The target was a putative pterin-4-alpha-carbinolamine dehydratase from Pseudomonadota. Its site combined a helical face, where nonpolar side chains lay among charged ones, with a neighbouring strand and loops.

Target sequence: MVQKLVNSDLKQSIERLDSWVKLEERDAIYRSFKFANFNEAFSFMTRIAMKAEQLDHHPEWRNVYSTVEVTLTTHSANGITELDIELAKFMNEIV

Starting minibinder, 63 residues: SDEVREAMRELHRGIVRFLARNLDEDETDEAAEAAVDLFDDLRRLFFGDDPDAFYFDTRWDDN

Co-folded model of the target and the binder:
């Protein structure tokens, strides 16, 4: 069982992530990704989906054409965990 | 068209799970490219070039 990040650990983890923000109403982080076309957005999503299956940890996301909106949180921990941070880092690495 | 869209989401999920469970991380880039090519062909076949015709909705799998 992973533990949620709190206080300075959470703040530092989010500060080290490029382009992700903490949502005000949820214990979750968010980023919107924009791509040149649908194929690039779908390729991004397919690669993330494979990583998510390997981690057994999946994003909330929505794709409309070339835009992918992603929200990350860990429901079993009722907050943001290292798994959310790891997936966010991977998304930043491959975008 | 909503029924086809859901079928394609289910097919994509199955392919992703199969590949993620059976390939190393080094192999997944080529597999992802192949899957994208297949789905681009399917999208065009069933929805044409409409960029708004195909959506991936939110999933909660980490409960």
């Amino acid at each position: 069982m992973v533990q949620k990040l709190v206080n300075s650990d959470l703040k530092q983890s989010i500060e080290r992530l490029d382009s992700w923000v903490k949502l005000e109403e949820r214990d979750a982080i968010y980023r919107s990704f924009k791509f040149a076309n649908f194929n690039e957005a779908f390729s991004f999503m397919t690669r993330i989906a494979m990583k998510a299956e390997q981690l057994d940890h999946h994003p909330e996301w929505r794709n409309v054409y070339s835009t992918v909106e992603v929200t990350l949180t860990t429901h079993s921990a009722n907050g943001i965990t290292e798994l959310d941070i790891e997936l966010a880092k991977f998304m930043n690495e491959i975008v | 068209s909503d029924e086809v869209r859901e079928a394609m989401r289910e097919l994509h999920r199955g392919i992703v799970r199969f590949l993620a469970r059976n390939l190393d991380e080094d192999e997944t880039d080529e597999a992802a490219e192949a899957a994208v090519d297949l789905f681009d062909d399917l999208r065009r076949l069933f929805f044409g070039d409409d960029p708004d015709a195909f959506y991936f909705d939110t999933r909660w799998d980490d409960n």

The binder laid two helices against target Phe42, Thr46 and Met50 and ran a loop beside target Trp61. All structures and binding outcomes were computational estimates, and none was measured. Each step altered the running best, and changes were carried forward only where stated.

## Step 1: p.Arg17Pro

Arg17, in the binder's first helix, formed a salt bridge with target Glu53. The p.Arg17Pro variant was predicted to bind far worse, and no reliable complex emerged. Proline removed the charge and, lacking a backbone amide hydrogen, probably disturbed the helix.

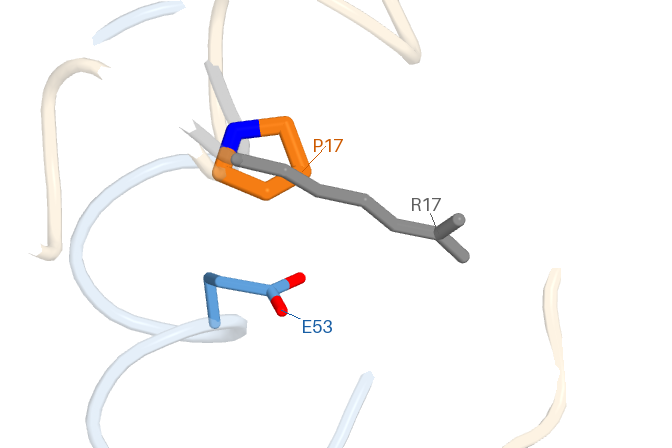
The p.Arg17Pro change beside target Glu53, with the old side chain gray, the new one orange and the target blue. In every panel, a dashed line is a polar contact in that particular model; the description keeps to bonds found in a majority of the models.

## Step 2: p.Val36Ala

Val36, in the binder's second helix, rested on target Phe42, Ser43 and Thr46. Carrying p.Val36Ala, the binder was predicted to bind far better and became the running best. Ala36 met target Asn39, Phe42 and Ser43, while binder Ala32 gained target Ser43, Thr46 and Arg47. The smaller side chain probably let the helix settle closer.

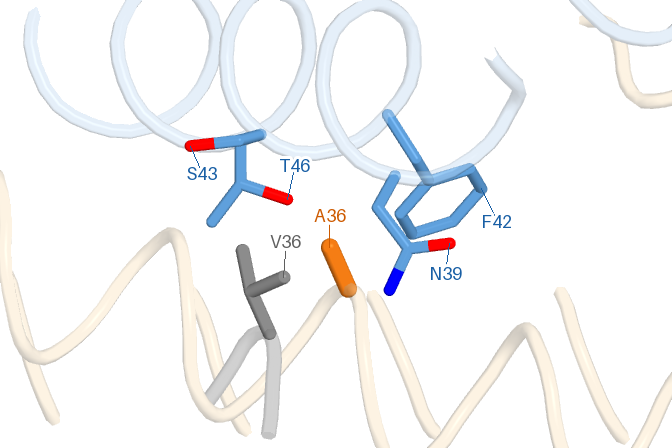
The p.Val36Ala change among target Asn39, Phe42, Ser43 and Thr46.

## Step 3: p.Tyr55Arg

Tyr55, in the binder's loop, lay against target Arg62. Introduced into the binder, p.Tyr55Arg severely compromised the predicted affinity and left the binding arrangement uncertain. Replacing an aromatic ring with a positive charge may have repelled the target arginine.

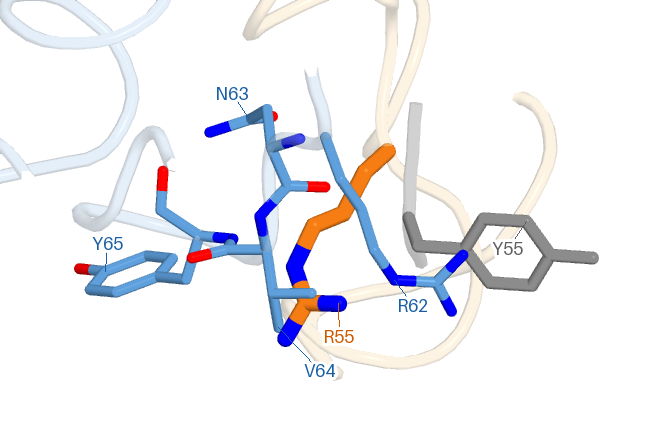
The p.Tyr55Arg variant laid onto the earlier pose, near target Arg62 through Tyr65.

## Step 4: p.Ala36Arg/p.Asp57Ala

Binder Ala36 faced target Asn39, Phe42 and Ser43, and Asp57 in the binder's loop touched target Arg62. The p.Ala36Arg/p.Asp57Ala variant was computed to bind far worse and could not be placed reliably. Crowding by arginine or loss of the acidic partner for target Arg62 could each have contributed.

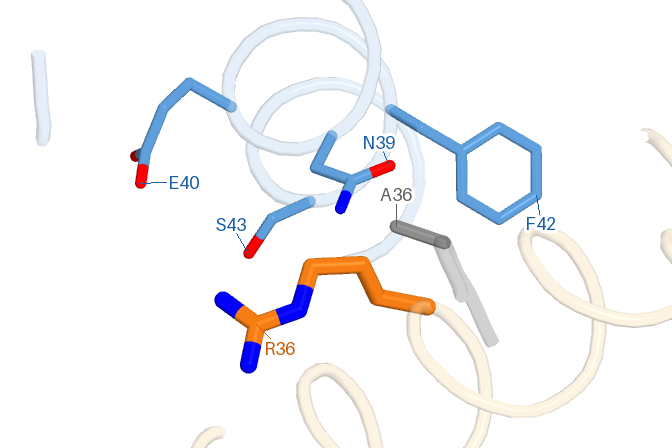
The p.Ala36Arg change near target Asn39, Glu40, Phe42 and Ser43.

## Step 5: p.His12Tyr

His12, in the binder's first helix, touched target Phe42 and hydrogen-bonded to target Thr46. Carrying p.His12Tyr, the binder was expected to bind like the running best. Tyrosine kept both partners and also bonded to the threonine's backbone, although binder Phe56 lost target Met45. Either polar ring apparently served here.

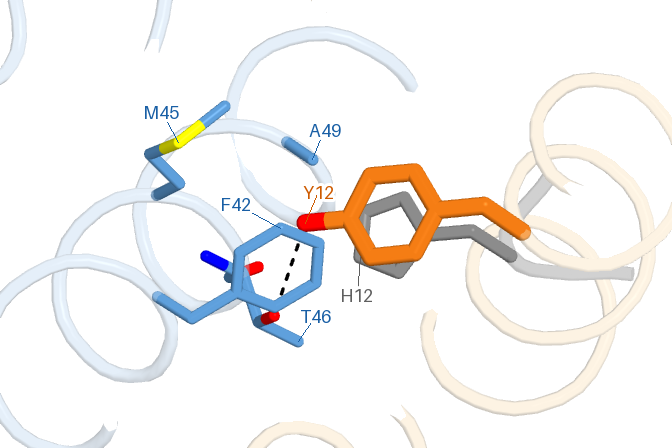
The p.His12Tyr change beside target Phe42, Met45, Thr46 and Ala49.

## Step 6: p.Phe54Thr

Phe54, in the binder's loop, leaned on target Phe38. Introducing p.Phe54Thr lowered the predicted affinity. Threonine instead hydrogen-bonded to target Arg62, and binder Asp57 and Thr58 lost contacts. The new bond probably could not compensate for lost aromatic packing and a shifted loop.

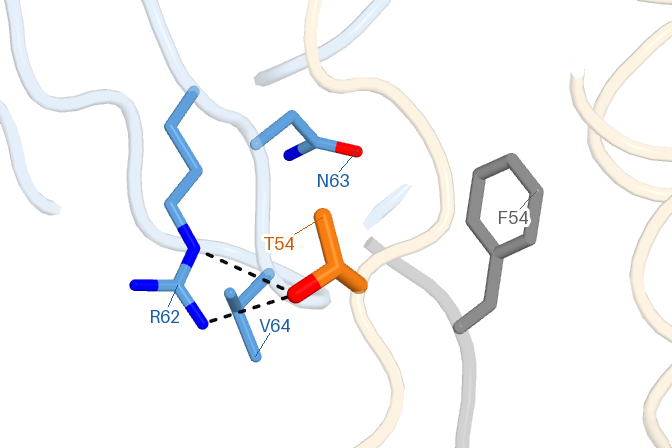
The p.Phe54Thr change near target Arg62, Asn63 and Val64, with the old binder laid onto the new pose.

## Step 7: p.Phe56Ser/p.Asp62Asn

In the binder's loop, Phe56 covered target Phe42 and Met45 and paired its backbone with target Asn63, while Asp62 grazed target His58. The p.Phe56Ser/p.Asp62Asn variant was predicted to bind far worse, with no dependable complex. Loss of nonpolar packing at position 56 was the likelier cause, though neither change was tested alone.

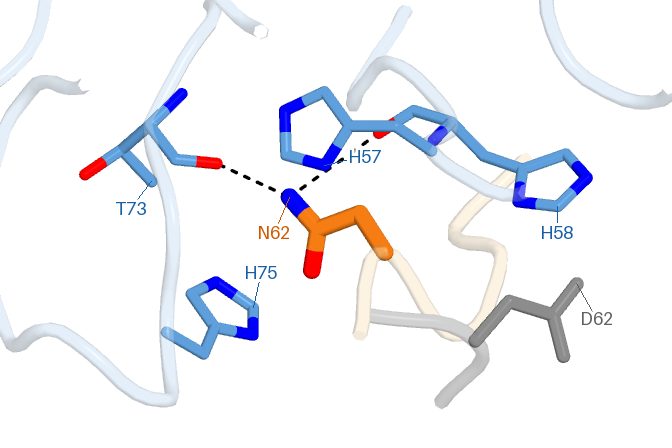
The p.Asp62Asn change near target His57, His58, Thr73 and His75.

## Step 8: p.Ala20Arg/p.Phe39Val

Binder Ala20, in the first helix, touched target Met50, and binder Phe39, in the second, met target Phe38 and Phe42. Carrying p.Ala20Arg/p.Phe39Val, the binder was modelled to bind far worse than the running best. Its placement was unresolved, but a bulky charge beside methionine and a missing aromatic ring were both plausible costs.

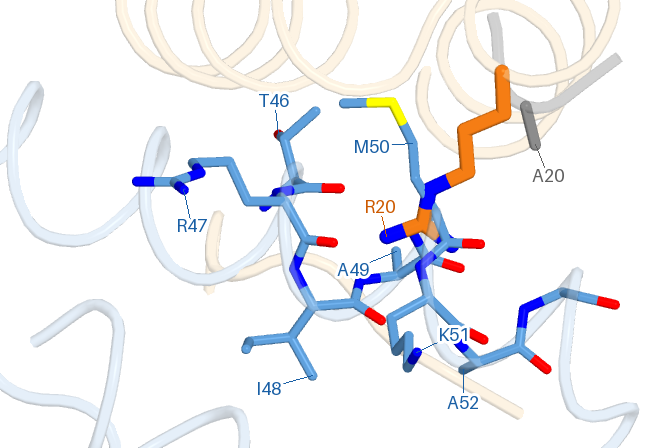
The p.Ala20Arg change laid onto the earlier pose, along target Thr46 through Glu53.

## Step 9: p.Pro51Val/p.Asn63Ser

Pro51, in the binder's loop, touched target Tyr65, and the binder's terminal Asn63 hydrogen-bonded to the backbones of target His58 and Thr73. Introduced together, p.Pro51Val/p.Asn63Ser roughly conserved the predicted affinity. Valine kept the tyrosine contact, whereas serine found no lasting partner, suggesting that the terminal bonds contributed little.

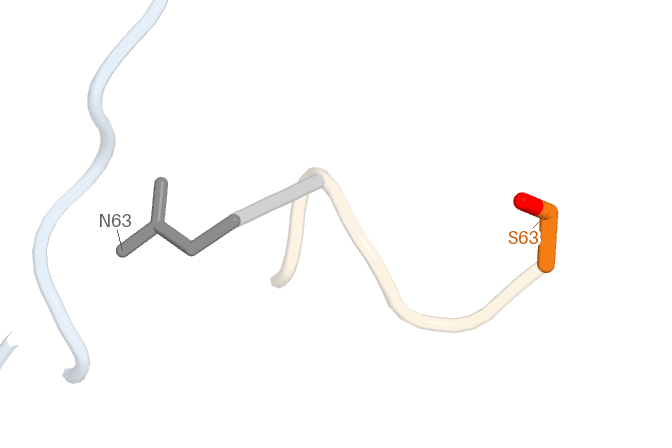
The p.Asn63Ser change, with the old binder laid onto the new pose and no target residue near enough to draw.

## Step 10: p.Thr28Trp

Thr28, in the binder's second helix, rested on target Met50. The p.Thr28Trp variant was predicted to bind better and became the running best. Tryptophan reached across target Met50, Lys51 and Gln54, and binder Glu25 gained a hydrogen bond to that glutamine. The broad ring probably buried more of the methionine and the neighbouring hydrocarbon segments.

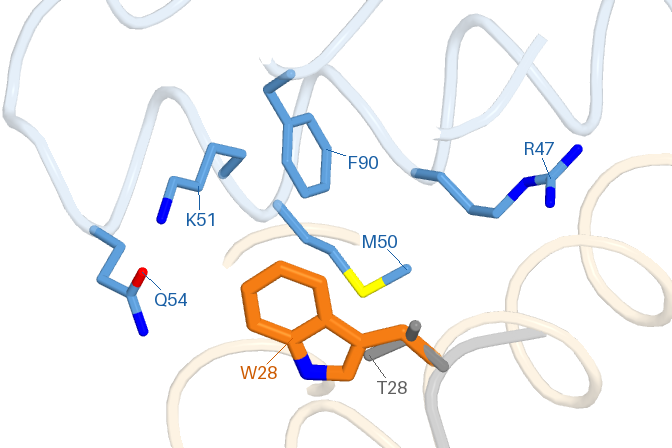
The p.Thr28Trp change among target Arg47, Met50, Lys51, Gln54 and Phe90.

## Step 11: p.Ala32Leu/p.Asp40Pro

Along the binder's second helix, Ala32 met target Ser43, Thr46 and Arg47, and Asp40 met target Phe38 and Asn39. Carrying p.Ala32Leu/p.Asp40Pro, the binder was expected to bind far worse, and no trustworthy arrangement resulted. Leucine may have overfilled a tight space, and proline may have kinked the helix.

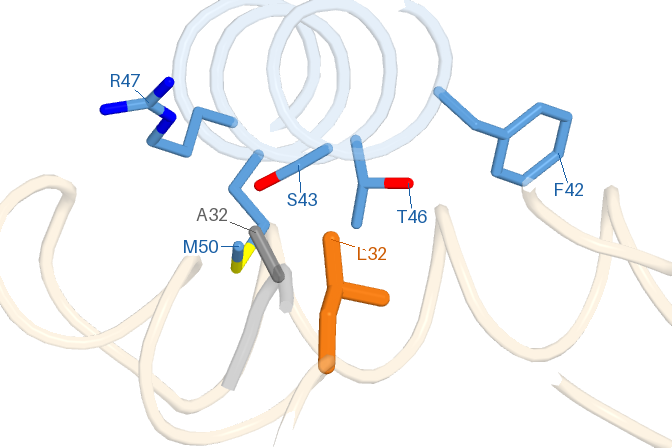
The p.Ala32Leu change laid onto the earlier pose, near target Ser43, Thr46 and Arg47.

## Step 12: p.Glu25Thr

Glu25, early in the binder's second helix, hydrogen-bonded to target Gln54. Introducing p.Glu25Thr left the computed affinity about the same. Threonine only brushed the glutamine, so the bond was probably dispensable, as polar contacts often are where water can replace them.

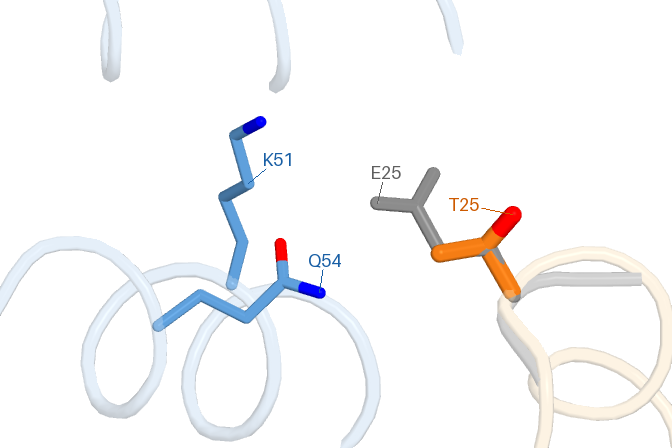
The p.Glu25Thr change beside target Lys51 and Gln54.

## Step 13: p.Glu33Asp/p.Phe56Val

Glu33, in the binder's second helix, scarcely reached target Ser43, while binder Phe56 lay on target Phe42 and Met45. The p.Glu33Asp/p.Phe56Val variant was predicted to bind better, and both changes were carried forward. Asp33 hydrogen-bonded to target Ser43, Val56 retained target Met45 and the backbone bond to target Asn63, and binder Asp52 gained target Val64. The shorter acid may have fitted better while valine preserved enough nonpolar contact, but their contributions were not separated.

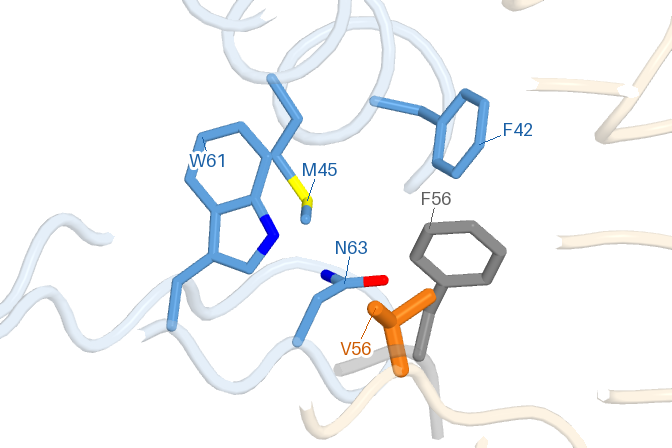
The p.Phe56Val change among target Phe42, Met45, Trp61 and Asn63.

## Step 14: p.Trp28Ile/p.Arg59Glu

Binder Trp28 now spanned target Met50, Lys51, Gln54 and Phe90, and Arg59 in the binder's loop sat near the similarly charged target Arg62. Carrying p.Trp28Ile/p.Arg59Glu, the binder was computed to bind worse than the running best. Isoleucine reached only target Met50, and glutamate made no stable contact. Lost packing probably outweighed any relief of repulsion.

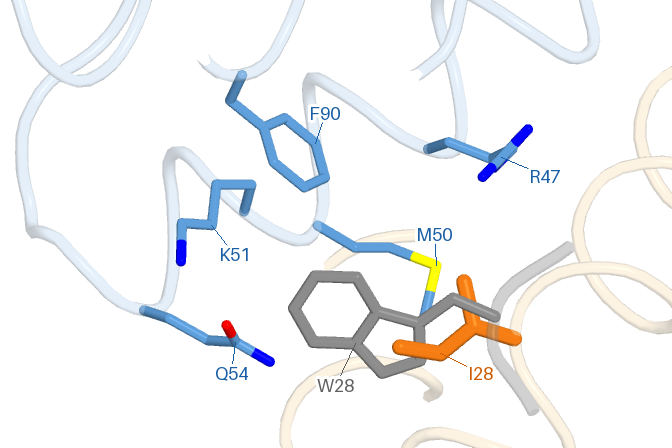
The p.Trp28Ile change near target Met50, Lys51, Gln54 and Phe90.

## Step 15: p.Arg43Met

Arg43, in the binder's second helix, lay against target Phe38 and Tyr65. Introduced into the binder, p.Arg43Met compromised the predicted affinity. Methionine held neither ring, and the binder's loop contacts rearranged. Arginine's long chain and flat, cationic tip may have suited these aromatic partners better.

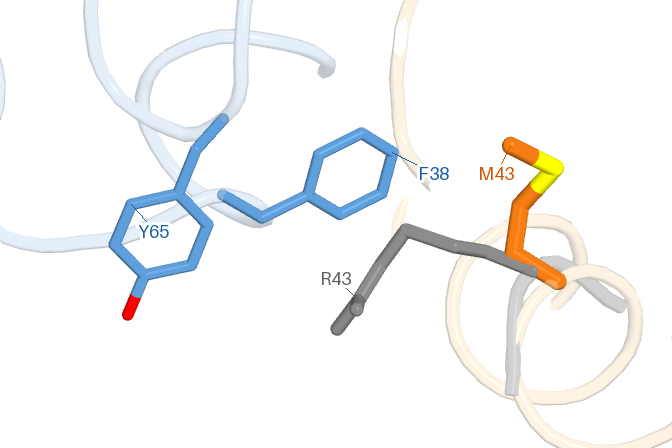
The p.Arg43Met change beside target Phe38 and Tyr65.

## Step 16: p.Asp29Trp/p.Ala32Val

In the binder's second helix, Asp29 touched target Arg47, and Ala32 faced target Ser43, Thr46 and Arg47. The p.Asp29Trp/p.Ala32Val variant was predicted to bind far worse. Tryptophan found no steady partner, and although valine kept alanine's neighbours, binder Asp33 lost its bonds to target Ser43 and binder Asp40 lost target Asn39. Valine may have wedged the helices apart, but removing the acid beside target Arg47 could also have mattered.

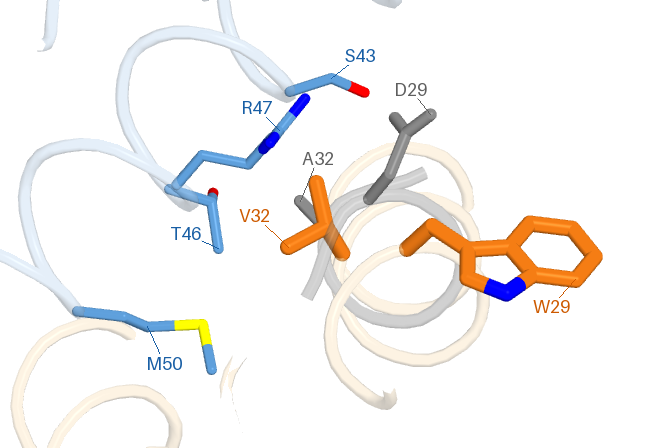
The p.Asp29Trp/p.Ala32Val changes near target Ser43, Thr46, Arg47 and Met50.

## Step 17: p.His12Ser/p.Ala32Asn

Binder His12 engaged target Phe42 and Thr46, while binder Ala32 sat against target Ser43, Thr46 and Arg47. Carrying p.His12Ser/p.Ala32Asn, the binder was expected to bind far worse and had no well-defined placement. Serine was perhaps too short to replace the ring, and asparagine too large for its space.

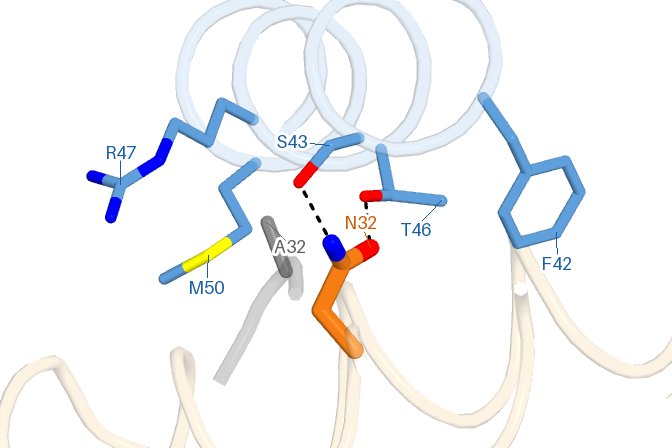
The p.Ala32Asn change near target Ser43, Thr46 and Arg47.

## The resulting design

The best design combined p.Thr28Trp/p.Glu33Asp/p.Val36Ala/p.Phe56Val. It had a confidently modelled interface and was predicted to bind far better than the start.

Final sequence: SDEVREAMRELHRGIVRFLARNLDEDEWDEAADAAADLFDDLRRLFFGDDPDAFYVDTRWDDN

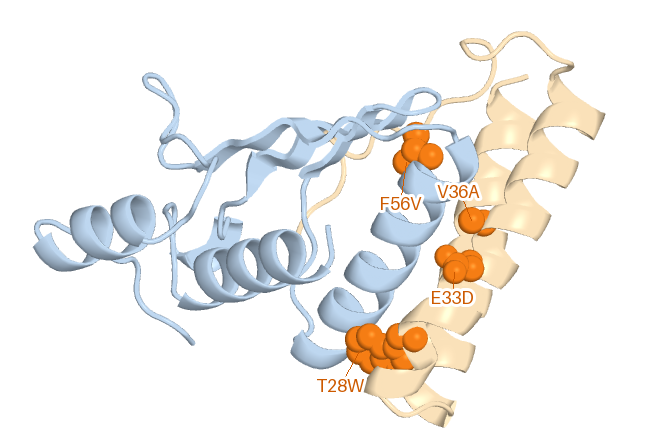
The final complex, with the target pale blue, the binder pale orange and side chains differing from the start as orange spheres.

The predictions favored a closely seated second helix, with alanine at binder position 36, probably also at 32, and a broad aromatic ring at 28 over target Met50. Around target Phe38 they favored binder Phe54 and Arg43, and beside target Arg62, tyrosine over arginine at 55. Histidine or tyrosine served at binder position 12. Paired changes gave less direct support to binder Asp33, Phe39 and a nonpolar residue at 56, in the loop whose backbone paired with the target strand.

Binder positions 25, 51 and 63 tolerated the substitutions tried. The predictions disfavored designs that put proline in the helices, added bulk at the small contact positions 20, 32 and 36, or replaced the loop's nonpolar contacts with small polar side chains.